The target, an SCP2 domain-containing protein from Bacillaceae: MSVENAFQELQLKMNAQPEGIQRLNAVYQFNLNDDKVYQFAFHEGQVEMAEGEGKSPDCTLQLSDENVLKMIEGNFNTTMAYMTGKLKVKGDIGLALKLQSALEKYQ

The starting design, an 89-residue minibinder: SEEAKLLEELAPLYREVLVLKVEIADAKGDKAALKRLRKKVKKLSKKVNKKIKRAKKNQPRAARILRKPIRVLEKTKRTVEAEIEAALQ

A model of the two together, with the target as the first chain:
Amino acid sequence: MSVENAFQELQLKMNAQPEGIQRLNAVYQFNLNDDKVYQFAFHEGQVEMAEGEGKSPDCTLQLSDENVLKMIEGNFNTTMAYMTGKLKVKGDIGLALKLQSALEKYQ
Amino acid sequence: SEEAKLLEELAPLYREVLVLKVEIADAKGDKAALKRLRKKVKKLSKKVNKKIKRAKKNQPRAARILRKPIRVLEKTKRTVEAEIEAALQ
């Protein structure tokens, strides 16, 4: 499954069952392989995914395509990845933890 | 490997530190909750310090290989200690 398809599927799942994202109110940016950039904007129990940097991110996650797919699937240890440098975070690290907790509800 | 096993032991502690960081931010203005969180921070800080000290003593090669992850854990722990004290002022 491509990253774009995985992100689109996640967006649909979250918007169909928004109780898992009610506490998220931030713009997350994913910087992936080959300078690919995606943003997830969470607001009032809804999420909008877009390619590019159209919004000002509150939390930027830099990781590989493979690792973001593992994160979505629940096969990614975010704290270990951050400690080892496989995941780089710009902005509030607490927002990254909140995102991980929300993702666990859709895995 | 010995360093991989040590990292598996450190990662849960780091997650606990991050959870406390989020809880302190969420409890802003609630002094009773913040006082309970300060106790949790003190307990976790001792646990982290003990684990790192034992790792450096008993697994010095593994601890040297993992010096950057250990520094991340120590720095974040100190940040959380400072944040709880600032929140209670």
């Amino acid at each position: 499954m491509s990253v774009e398809n995985a992100f689109q599927e996640l967006q649909l799942k979250m918007n169909a069952q928004p109780e898992g994202i009610q506490r998220l109110n931030a713009v997350y940016q994913f910087n992936l392989n080959d300078d690919k950039v995606y943003q997830f904007a969470f607001h009032e129990g809804q999420v909008e995914m877009a390619e590019g940097e159209g919004k000002s991110p509150d939390c930027t996650l830099q990781l590989s395509d493979e690792n973001v797919l593992k994160m979505i699937e629940g096969n990614f240890n975010t704290t270990m990845a951050y400690m080892t440098g496989k995941l780089k975070v710009k902005g509030d690290i607490g927002l990254a933890l909140k995102l991980q907790s929300a993702l666990e509800k859709y895995q | 490997s010995e360093e991989a096993k040590l990292l598996e032991e450190l990662a849960p502690l780091y997650r606990e530190v991050l959870v406390l960081k989020v809880e302190i931010a969420d409890a802003k203005g609630d002094k009773a909750a913040l006082k309970r969180l300060r106790k949790k921070v003190k307990k976790l800080s001792k646990k982290v310090n003990k684990k790192i000290k034992r790792a450096k003593k008993n697994q010095p090669r593994a601890a040297r290989i993992l010096r950057k992850p250990i520094r991340v854990l120590e720095k974040t722990k100190r940040t959380v200690e400072a944040e709880i004290e600032a929140a209670l002022q």

The site was mostly helical and had two parts: a largely nonpolar patch formed by target T79, M80, Y82, M83 and T84, and a stretch where target I93, G94 and L97 lay between the charged D92 and K98. Along the binder's first helix, L7, A11 and Y14 met the patch, L18, K21 and V22 covered the other stretch, and D26 formed a salt bridge with target K98. From the third helix, P69 and V72 rested against target M83 and Y82, respectively. All structures and binding changes described here were computed predictions, not measurements.

The first candidate, R15→N, was predicted to bind the target worse than the starting design. On the binder's first helix, R15 had only grazed target T79, L97 and S101, and the variant could not be placed reliably. Such light contacts did not explain the loss. The starting design remained the parent sequence, the best so far and the basis for further mutation.

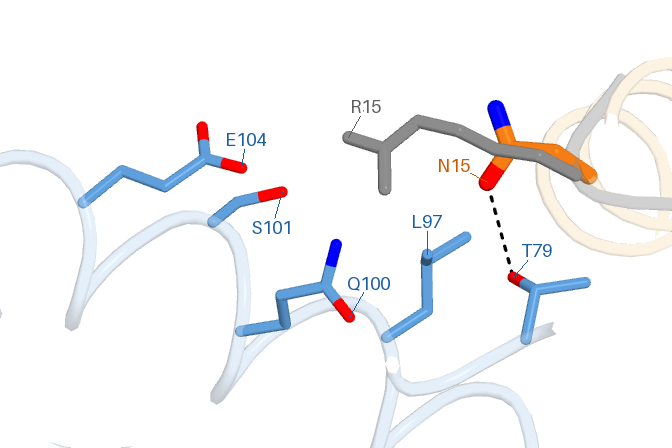
R15→N near target T79, L97 and S101, with the old side chain in gray, the new one in orange and target residues in blue. Only one of the repeated predictions is pictured each time, with dashes for its possible hydrogen bonds; the text goes by what most predictions agree on, which may be fewer bonds.

A11→V, also on the first helix, was computed to be strongly favorable for binding. Alanine had reached only target M80, whereas valine lay against T79, M80 and M83. Its small, branched hydrocarbon probably filled space that alanine had left open. This candidate became the parent sequence.

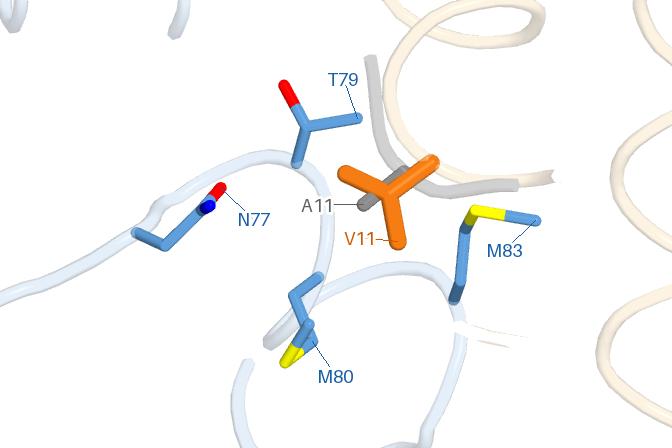
A11→V with target N77, T79, M80 and M83.

For V11→K/K21→Y, predicted affinity was far lower than for the parent sequence, and no dependable bound arrangement emerged. Lysine brought a charge to valine's nonpolar seat, while tyrosine replaced a first-helix residue that had paired with target D92 and leaned on I93. Either mutation could have been responsible, and neither was kept.

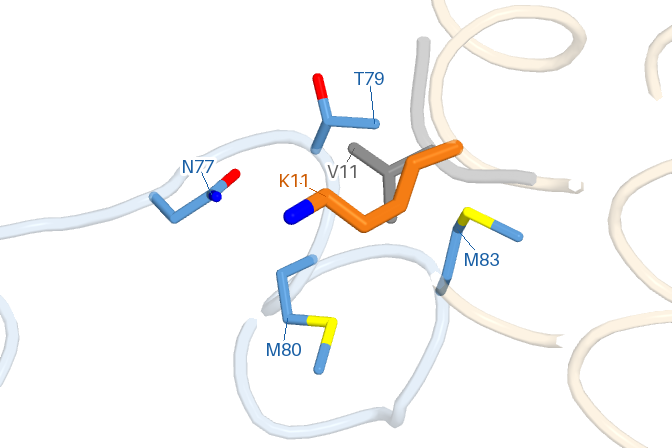
V11→K with target N77, T79, M80 and M83.

The P69→K variant was modelled as binding far worse and was set aside. This third-helix position still touched target M83, and binder R15 gained contact with target T79. However, binder L7 lost target T84, and binder K21 lost both target D92 and I93. These distant changes suggested that replacing the compact, rigid proline had shifted how the binder sat.

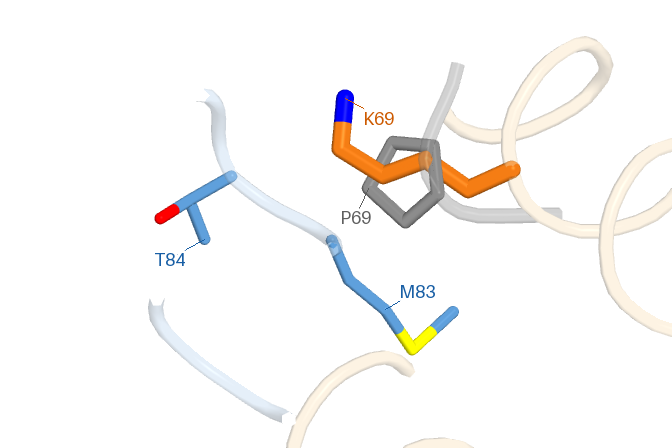
P69→K beside target M83 and T84.

P69→Y was predicted to be unfavorable for binding. The ring reached target T84 as well as M83, and binder R15 formed a hydrogen bond to target T79. Yet binder L7, V11 and K21 parted from target T84, M83 and D92, respectively. Like lysine, the larger side chain seemed to disturb the first helix's fit, and proline stayed.

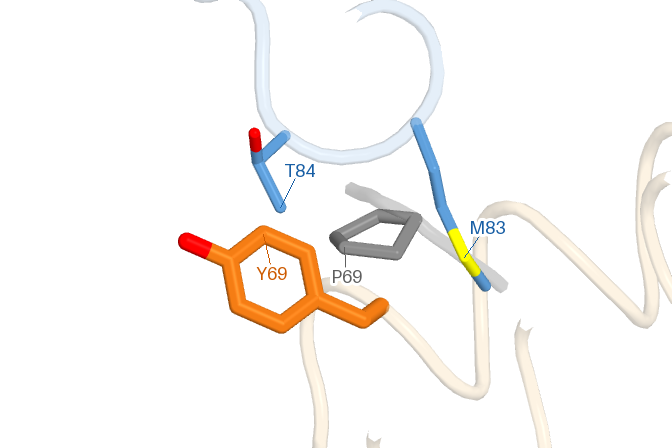
P69→Y beside target M83 and T84.

With D26→I, expected affinity fell far below that of the parent sequence. Isoleucine could not reproduce the aspartate's salt bridge to target K98, and the variant's position on the target was uncertain. The charge pair may have anchored this end of the first helix. D26 was retained.

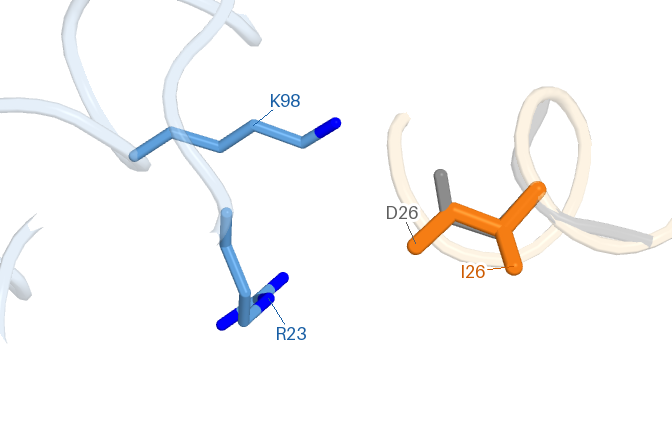
D26→I, laid onto the parent sequence's pose, with target R23 and K98.

The Y14→L variant was predicted to bind far better and became the parent sequence. Leucine preserved this first-helix position's contacts with target T79 and M83 but gave up Y82. Meanwhile, binder L10 and L73 came against target M83, and binder K21 reached target G94. Trading the bulky ring for a smaller hydrophobic group plausibly let both helices settle around the methionine.

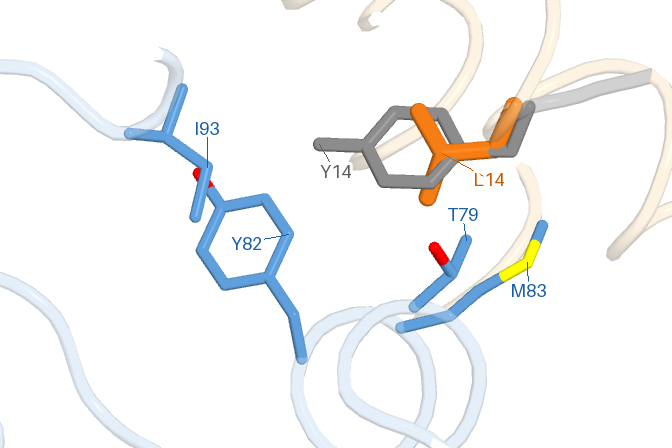
Y14→L with target T79, Y82, M83 and I93.

K21→N was computed to be roughly neutral for binding and was not adopted. The shorter, uncharged asparagine lost the salt bridge to target D92 and merely brushed I93 and G94, while binder V22 lost target L97. New contacts with target Y82, through packing by binder L14 and a hydrogen bond from binder T76, may have compensated.

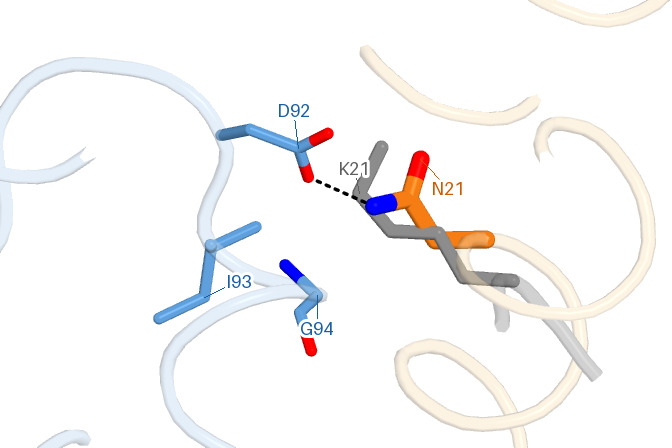
K21→N with target D92, I93 and G94.

Candidate V11→H/L73→Y had far lower predicted affinity than the parent sequence. Histidine formed a hydrogen bond to target N77 and kept T79 and M80, but lacked valine's contact with M83. On the binder's third helix, Y73 also lost target M83 and found no steady partner, while on the first, K21 left target G94. Uncovering the methionine was a plausible cost, though the mutations' effects could not be separated. Both were discarded.

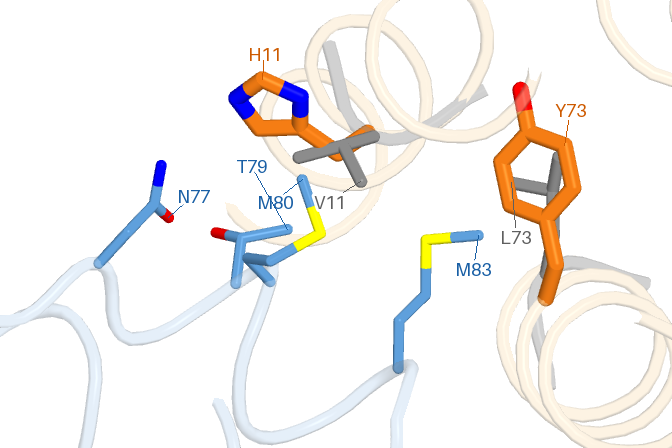
V11→H/L73→Y with target N77, T79, M80 and M83.

The P12→A/R15→H variant was modelled as binding better. Binder position 12 made no lasting target contact before or after, although removing a proline may have steadied the first helix. At position 15, histidine lay against target L97, whereas the parent's arginine had met T79. Binder K21 lost target G94. Neither mutation could be credited alone, and both entered the parent sequence.

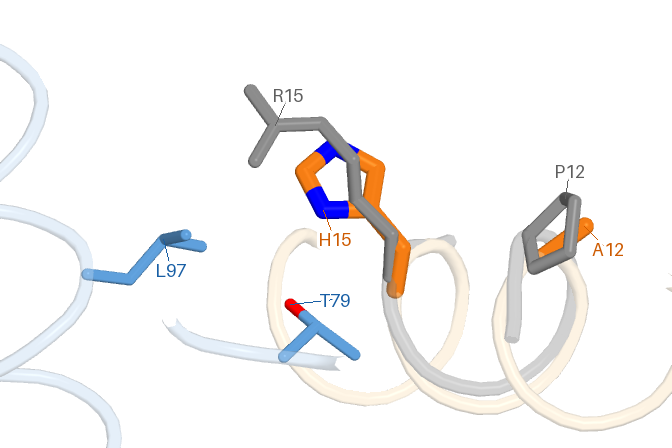
P12→A/R15→H with target T79 and L97.

V11→Y was predicted to be unfavorable for binding, so valine stayed. Tyrosine retained target T79 and M80 and added packing and a hydrogen bond with N77, while binder L18 gained target T79. Like histidine here, however, it missed target M83. Valine's compact fit apparently mattered more than the added polar contact.

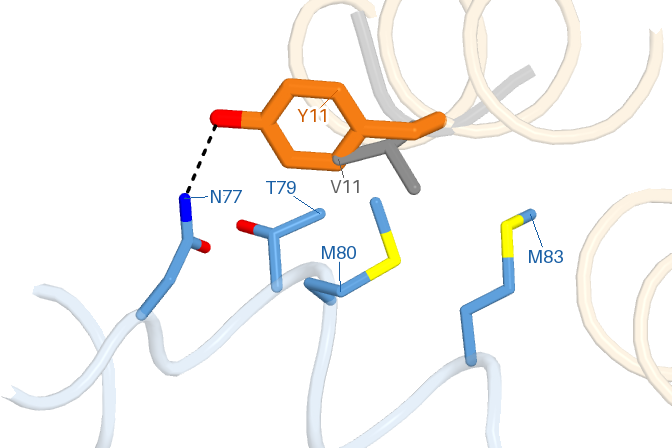
V11→Y with target N77, T79, M80 and M83.

For L14→T/H15→W, computed affinity was far lower, and the pair was dropped. Threonine still met target T79 and M83, but tryptophan only skimmed T79 and L97. Although binder V72 gained target M83, binder L7 and L10 lost it, and binder V22 lost target L97. Less hydrocarbon at position 14, more bulk at 15, or both may have loosened the first helix's fit.

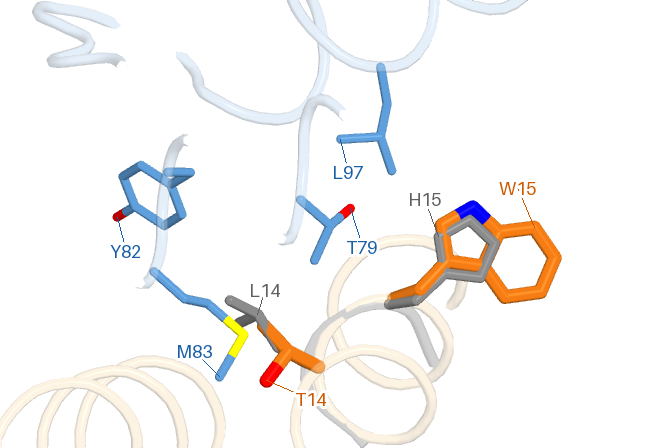
L14→T/H15→W with target T79, Y82, M83 and L97.

The L73→R variant was expected to bind far worse and was not carried forward. In the parent sequence, binder L73 now made only glancing contact with target M83, and the variant gave no trustworthy complex. That contact alone hardly explained the loss; a charge here might have upset packing between the binder's own helices.

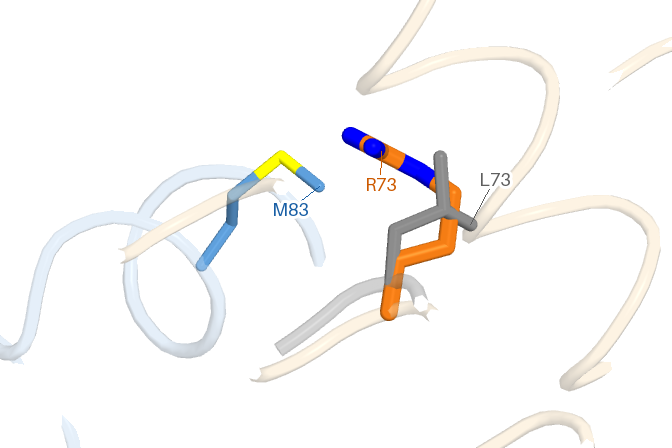
L73→R, laid onto the parent sequence's pose, with target M83.

L7→R was modelled as unfavorable for binding. Near the start of the first helix, leucine had spanned target M80, M83 and T84, while arginine held only M80. A long, charged side chain was probably a poorer cover for this methionine-rich surface. Leucine was retained.

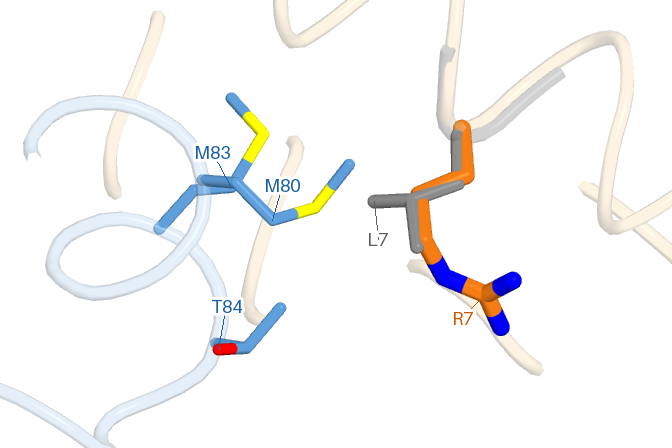
L7→R with target M80, M83 and T84.

Candidate V11→W/L73→I fell far below the parent sequence in predicted affinity. Tryptophan kept target T79 and M80 and, like the other rings at position 11, hydrogen-bonded to N77 while missing M83. Binder I73 packed against target M83 and binder L18 gained target T79, but binder L7, L10 and H15 lost target T84, M83 and L97, respectively. The pattern suggested excess bulk at position 11, without excluding a cost from isoleucine. Neither mutation was kept.

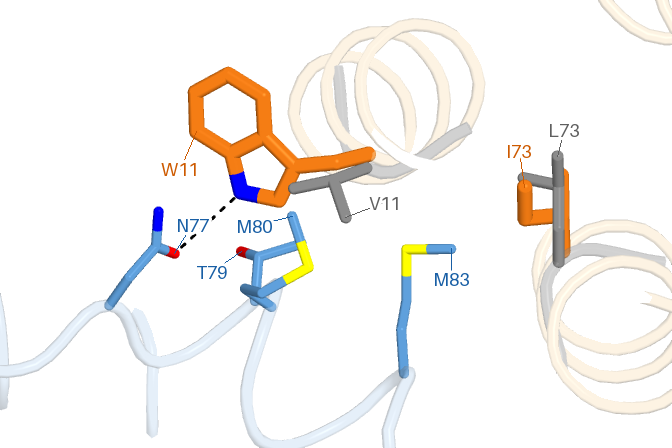
V11→W/L73→I with target N77, T79, M80 and M83.

The V22→K/L73→P variant was predicted to bind far worse and was rejected. Its placement on the target was unresolved. Binder V22 had nestled against target G94, L97 and K98, where a lysine could have met crowding and like-charge repulsion. Proline, replacing a leucine at the fringe of target M83, could equally have distorted the third helix.

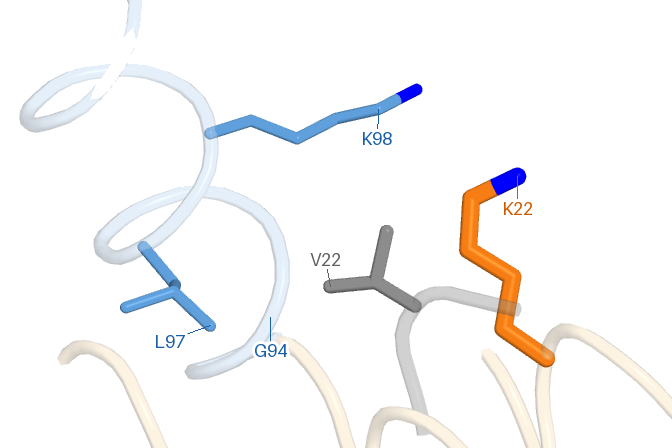
V22→K, laid onto the parent sequence's pose, with target G94, L97 and K98.

The best design overall carried A11→V/P12→A/Y14→L/R15→H. It had a confidently modelled interface and was predicted to bind far better than the starting design.

Its sequence: SEEAKLLEELVALLHEVLVLKVEIADAKGDKAALKRLRKKVKKLSKKVNKKIKRAKKNQPRAARILRKPIRVLEKTKRTVEAEIEAALQ

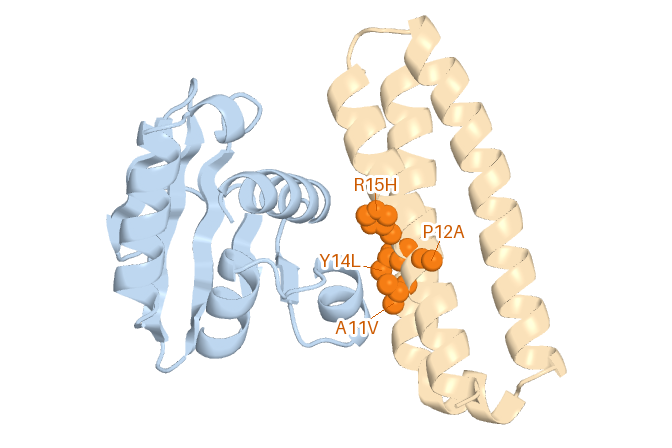
The final complex, with the target in pale blue, the binder in pale orange and the side chains that differ from the start as orange spheres.

For this target, the predictions favored moderately sized aliphatic side chains around target M83 and its neighbors T79 and M80. Valine at binder position 11 and leucine at 14 gave the clearest gains, supported by L7 and L10, with compact P69 and V72 alongside. Farther along the site, the favored design placed nonpolar L18 on target I93, small V22 by target G94 and L97, and acidic D26 opposite target K98. The salt bridge from binder K21 to target D92 appeared more dispensable. Binder A12 and H15 were favored as a pair.

The predictions disfavored rings at binder position 11, even when they added a hydrogen bond, along with lysine or tyrosine at 69, arginine at 7 or 73, asparagine at 15, and isoleucine in place of the acid at 26. Above all, they favored a close hydrophobic fit over the target's methionines, with the charge pair to target K98 left intact.